# Editing a nanobody against a methionine–tRNA ligase

The starting design is a 112-residue nanobody aimed at methionine–tRNA ligase from Candidatus Lokiarchaeota, possibly just one domain of it. Structures and outcomes here are computed, so every binding effect is a prediction.

Target: MNIIMSSFKDFKNLDIRLAKVLECKSNPDSKSLIELKTDIGDNQTRTIVAAIKEWYSAEDLIGEYVLVAFNLPLNSIKSEGTLLAIDAEHSAVLLKPDKKYYDKIKPGMKLA

Starting design: EVQLVESGGGLVQAGGSLRLSCVASGITYEMGEMAWYRQPPGNERDWVATIAFRKTYYADSVKGRFTVSRDNAKNTLYLQMNSLEPEDTATYYCWDFLNKIWGQGTLVTVSS

Folding the sequences together gives this model.
Amino acid sequence: MNIIMSSFKDFKNLDIRLAKVLECKSNPDSKSLIELKTDIGDNQTRTIVAAIKEWYSAEDLIGEYVLVAFNLPLNSIKSEGTLLAIDAEHSAVLLKPDKKYYDKIKPGMKLA
Amino acid sequence: EVQLVESGGGLVQAGGSLRLSCVASGITYEMGEMAWYRQPPGNERDWVATIAFRKTYYADSVKGRFTVSRDNAKNTLYLQMNSLEPEDTATYYCWDFLNKIWGQGTLVTVSS
């Protein structure tokens, strides 16, 4: 088994943060895309476009925390970051913080 | 900026096949959700097929005859059209849901 090693410094250079979903909208003709307006702390917002519509609704997302990478290459100028998800066969499954500890977290906190 | 250029249209007899291509330029990662639409002469633009996150979707009128696919290395979306019928005569357009842009179209004429 070949394991490609990385460093802890490389991991810390990724800009992955909690973002709180404020609004969701989607084009009804799109099969997969949801636009998320997200709170990233410090009175800043970012628009994130993600292919999760088949499995997630606005009711599932508004008010919830998601994990977003802000320094990965983007395939659209309409998206200001990359929503983190598990690449399950034929689907995407979101990564979220443990709800048990929501009183300990806030928008913009960085993954470590 | 993203630009879409369709090609591969032409005149074909009923029962024949064509493969349409849509080349995307200005994409920096992977193509997102893409679709084919068609506009029959004198009619509205109709949805044909969508490809999103490794899943494909088809209008009932083309199921089993048309296949949408893509080659990310070439930034190219394809529409393989088999068992063509005169009712398939239309200008075919590709659509990029992430960037909200149409191509200029390629004409397909299916004769009896």

Numbering runs sequentially along each chain, not by an antibody scheme. The binder's E33, W47, T50, Y57 and F97 surround a target loop running from D29 to S32. On one side, CDR2 reaches the target's E54, W55 and D87. On the other, CDR1 and CDR3 meet the target loop around N75.

## E to D at position 33, Y to R at position 57

Is predicted binding lower or higher after this round? Much lower. E33 in CDR1 hydrogen-bonds to the target's S30, S32 and nearby backbone, while Y57 in CDR2 bridges the target's K31 and E54. The variant has no reliable placement. Aspartate may be too short, or arginine repelled by K31.

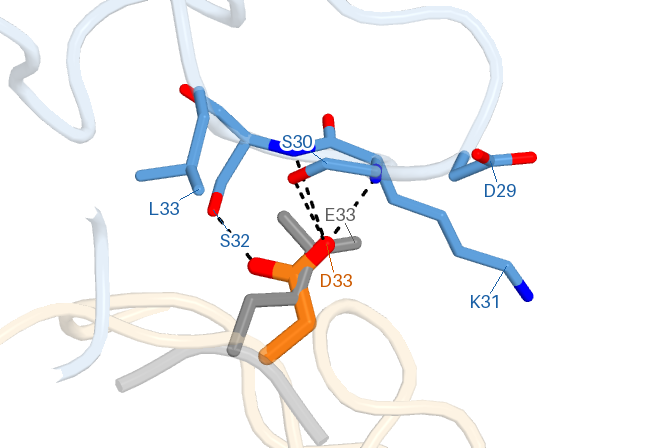
E to D at position 33 near target S30, K31 and S32, with the old side chain gray, the new orange and the target blue. In every panel, a dashed line is a polar contact in that particular model; the text counts only contacts that most of the models share.

## E to L at position 33, N to D at position 99

Does this pair weaken or strengthen the modelled association? It weakens it sharply, again leaving the placement uncertain. Leucine cannot supply E33's side-chain hydrogen bonds, whereas N99 in CDR3 only grazes target residues 75 to 77. That suggests position 33, without isolating it.

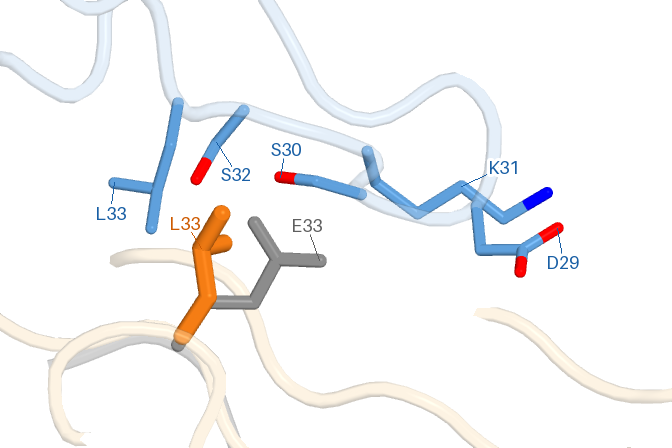
E to L at position 33, overlaid on the earlier pose beside target D29 to L33.

## R to K at position 54, K to E at position 100

Is this variant a poorer predicted binder? No, a better one, and it becomes the working design. In CDR2, position 54 loses its salt bridge to the target's D87. In CDR3, previously idle position 100 now rests against the target's I77 and K78, pairing with the lysine's charge. That pairing plausibly explains the gain.

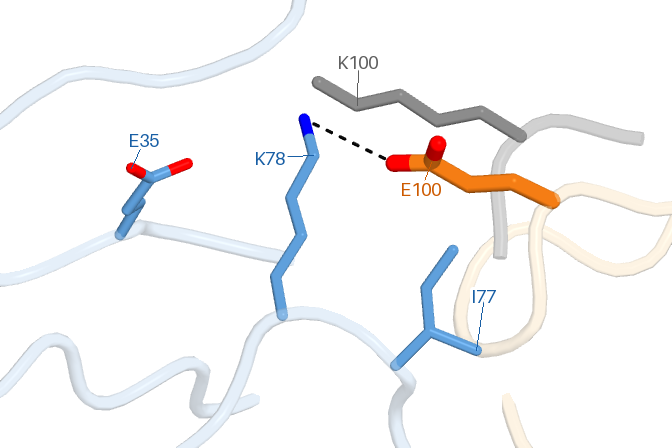
K to E at position 100 near target I77 and K78.

## I to Q at position 27, K to R at position 55

Does predicted binding go down? No, it goes up, and both edits carry forward. Position 27 in CDR1 stays off the target, and position 55 in CDR2 loses its salt bridge to the target's E54. The benefit may be indirect: the binder's K54 now meets the target's W55, D87 and A88 backbone.

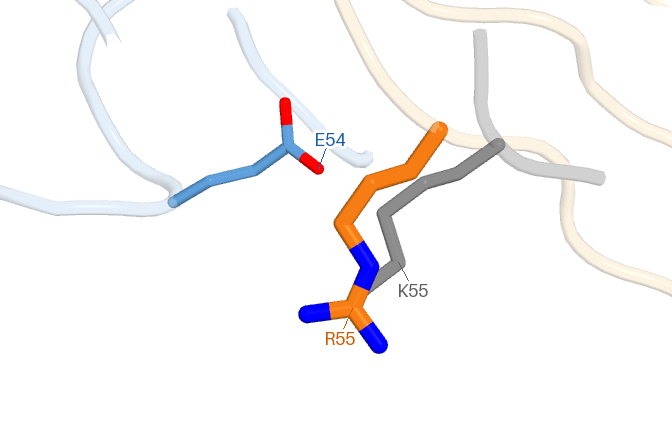
K to R at position 55 beside target E54.

## F to L at position 97

Where does this variant stand in predicted binding? Far behind the working design. Leucine still touches the target's D29 and S30, but neighbouring L98 loses its backbone hydrogen bond to the target's I77. The larger, flatter ring may brace CDR3.

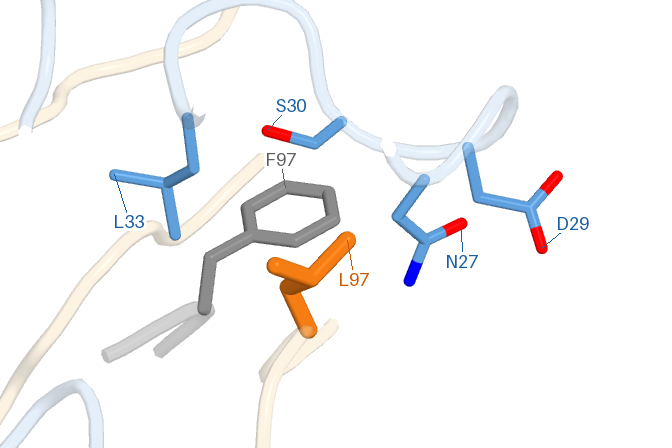
F to L at position 97 near target D29 and S30.

## E to L at position 30

Is modelled binding lower or higher? Lower. In CDR1, a backbone hydrogen bond to the target's N75 gives way to simple contact, and the binder's F53 and K54 leave the target's W55. Leucine has the same backbone atoms, so it probably alters how the loop sits.

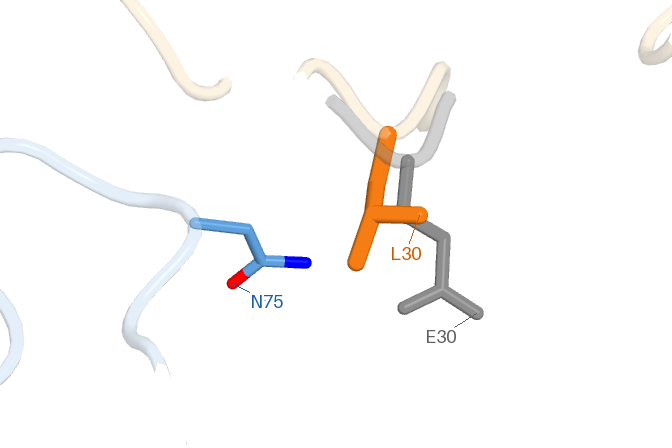
E to L at position 30 beside target N75.

## L to T at position 98

Does this edit weaken or strengthen the predicted association? It weakens it greatly. Leucine touches the target's L33, N75 and S76, with a backbone bond to I77. Threonine keeps only S76, and seems too short and polar for this partly hydrophobic patch.

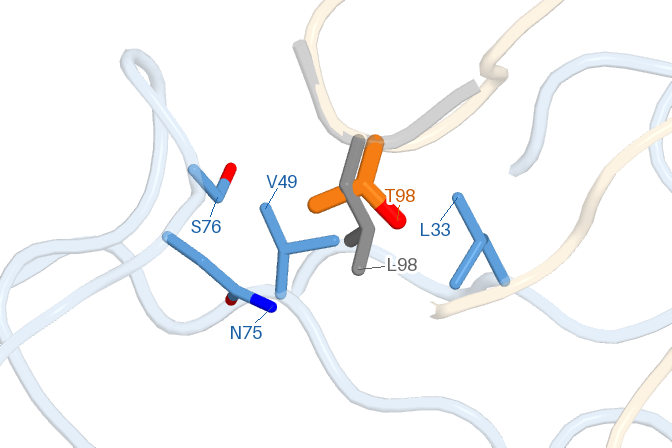
L to T at position 98 near target L33, N75 and S76.

## T to R at position 50, F to I at position 53

Is this a poorer binder in the model? Yes, far poorer, with no dependable pose. In CDR2, T50 lies against the target's K31 and F53 against its W55. A bulky positive arginine beside that lysine is a likely problem, though isoleucine may contribute.

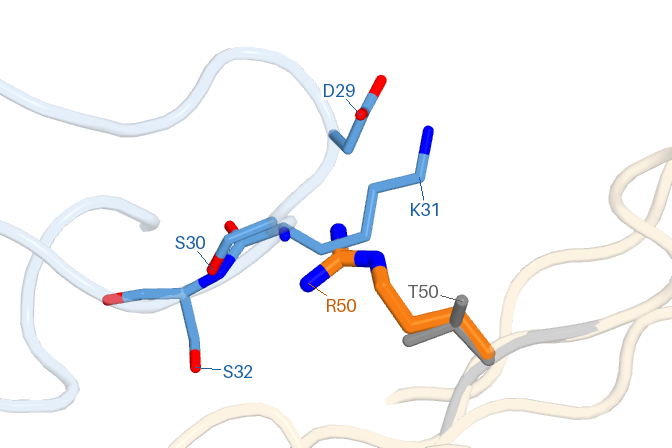
T to R at position 50, overlaid on the earlier pose near target K31.

## Y to D at position 57

Does expected binding go down? Yes, it drops steeply, and the placement becomes unclear. Tyrosine touches the target's K31 and hydrogen-bonds to its E54. Aspartate removes the ring and may repel that glutamate.

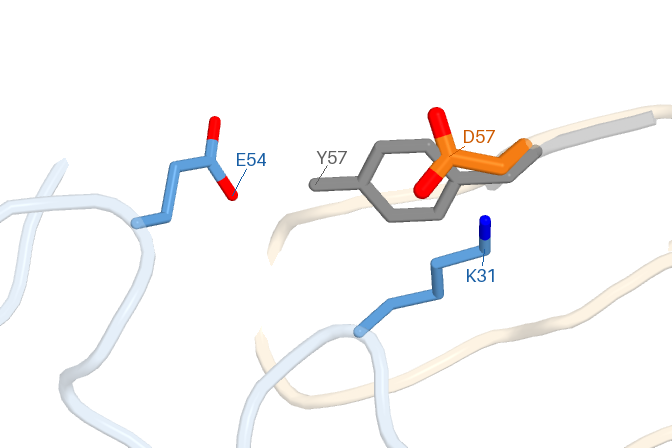
Y to D at position 57 near target K31 and E54.

## K to R at position 54, E to K at position 100

Where does reversing these earlier edits leave predicted binding? Behind the working design. Arginine turns from the target's D87 toward its E54 and W55. Lysine at 100 merely brushes the target's S76, giving up the K78 pairing. Either lost salt bridge could matter.

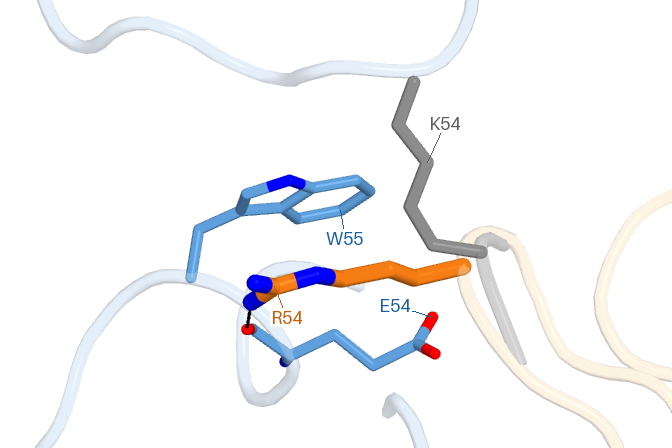
K to R at position 54 near target E54 and W55, with the old binder overlaid on the new pose.

## A to N at position 52, F to P at position 53

Is computed binding lower or higher? Lower. Asparagine gains a hydrogen bond to the target's E54, which alanine only skims, but proline loses contact with the target's W55. Proline's rigid backbone may also distort CDR2.

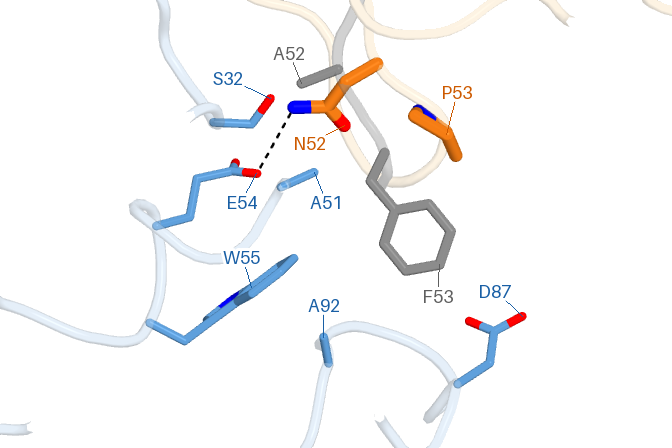
A to N at position 52 and F to P at position 53 near target S32, E54 and W55.

## F to V at position 53

Does valine weaken or strengthen the predicted association? It does neither, and the working design keeps phenylalanine. Valine still reaches the target's W55, adding contact with its A51 and a backbone hydrogen bond to its E54. An aromatic ring appears optional here.

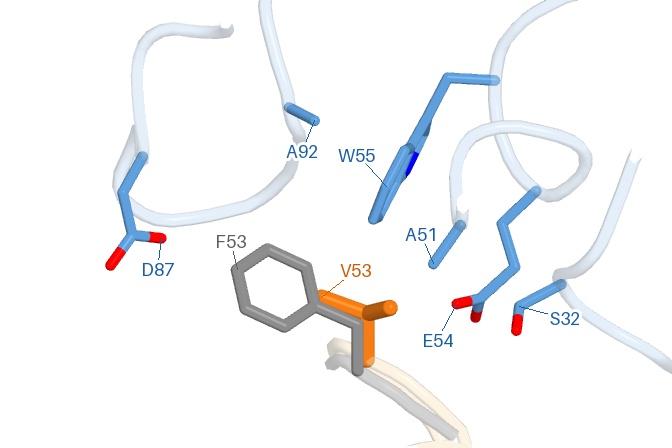
F to V at position 53 near target A51, E54 and W55.

## E to F at position 30, G to N at position 32

Is this variant expected to be a poorer binder? Yes, much poorer. Neither new residue holds the target, the bond to its N75 disappears, and the nanobody shifts. Added bulk or the loss of glycine's flexibility may reshape CDR1.

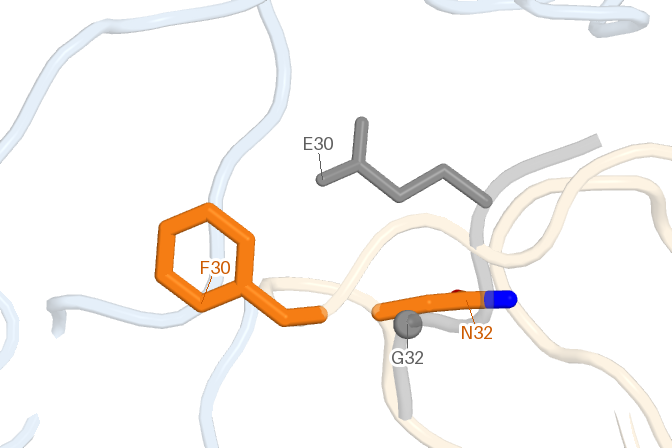
E to F at position 30 and G to N at position 32, with the old binder overlaid on the new pose and no target residue near enough to draw.

## E to G at position 30, K to R at position 54

Does modelled binding go down? Yes, it drops a long way. Glycine also loses the target's N75. Arginine trades lysine's contacts, including the salt bridge to the target's D87, for a hydrogen bond to its E89 backbone. Both losses may count.

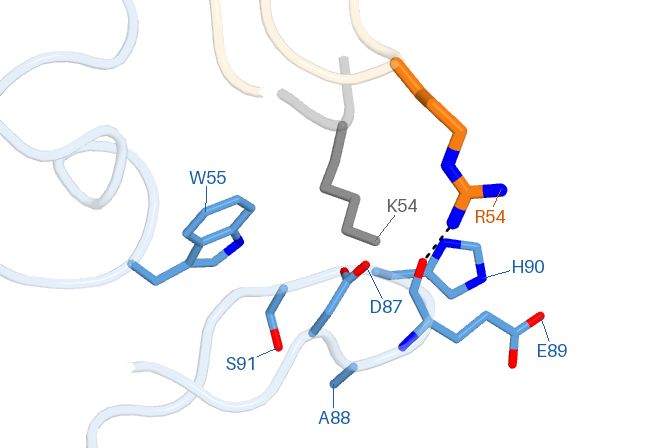
K to R at position 54 near target D87, A88 and E89.

## Y to L at position 57

Where does this variant stand in expected binding? Far behind, without a settled pose. As with aspartate, the ring and hydroxyl that meet the target's K31 and E54 are gone. Hydrophobic bulk alone seems insufficient.

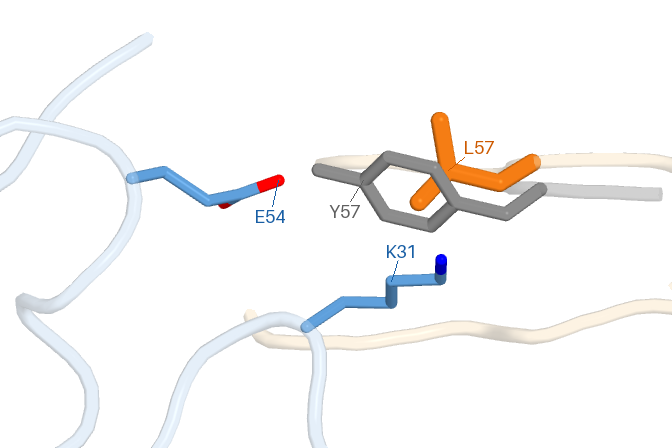
Y to L at position 57 near target K31 and E54.

## A to T at position 52

Is predicted binding lower or higher? Higher, and threonine joins the working design. Where alanine only skims the target's S32 and E54, threonine nestles against both and hydrogen-bonds to E54. It probably fills a small polar gap. The binder's F53 moves from the target's W55 to its A51.

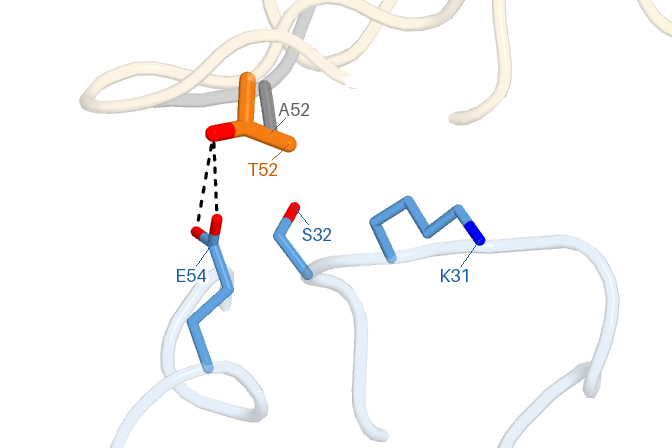
A to T at position 52 near target S32 and E54.

## Y to F at position 57, L to M at position 98

Does this pair weaken or strengthen the computed association? It weakens it. Phenylalanine keeps the target's K31 but loses its E54, while methionine retains leucine's contacts and adds a little. The missing hydroxyl is the likelier cause, though it is not tested alone.

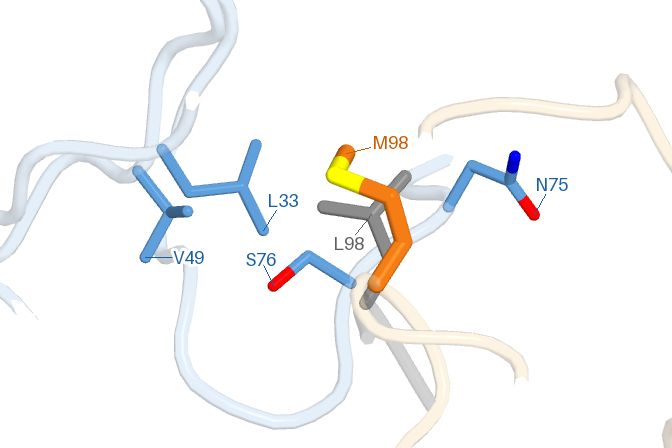
L to M at position 98 near target L33, N75 and S76.

## E to D at position 100

Is this a poorer predicted binder? Yes, so glutamate stays. Aspartate has the same charge but loses the target's I77 and only grazes its K78. One carbon shorter, it apparently cannot reach to form the salt bridge.

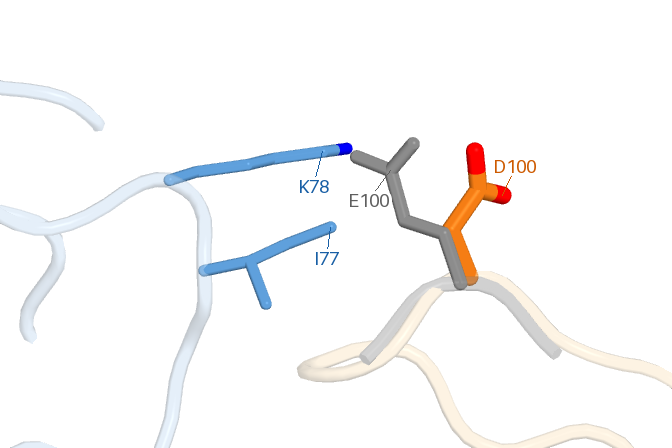
E to D at position 100 near target I77 and K78.

## What this target wants

The best design carries Q27, T52, K54, R55 and E100. It is predicted to bind far better than the start, with a confidently modelled interface.

Final design: EVQLVESGGGLVQAGGSLRLSCVASGQTYEMGEMAWYRQPPGNERDWVATITFKRTYYADSVKGRFTVSRDNAKNTLYLQMNSLEPEDTATYYCWDFLNEIWGQGTLVTVSS

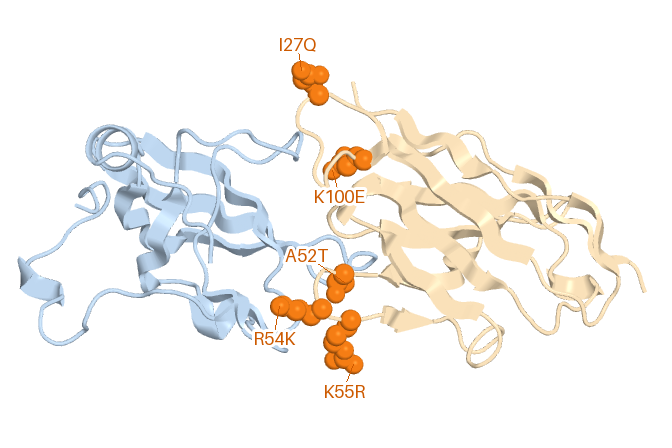
The final complex, with the target pale blue, the binder pale orange and changed side chains as orange spheres.

Around the target's K31 loop, the predictions favor keeping the binder's E33 for hydrogen bonds, W47 and T50 for close contact, and an aromatic F97. For the target's E54, they favor tyrosine at 57 and threonine at 52. Position 53 accepts phenylalanine or valine, and lysine at 54 suits the target's D87.

Along the target's N75 to K78 loop, they favor glutamate at 30, a long hydrophobic side chain at 98, and glutamate's charge and reach at 100. They argue against shortening 97, 98 or 100, or removing the ring at 57. Replacing E33, arginine at 50 and proline at 53 also look risky, though that evidence comes only from paired edits.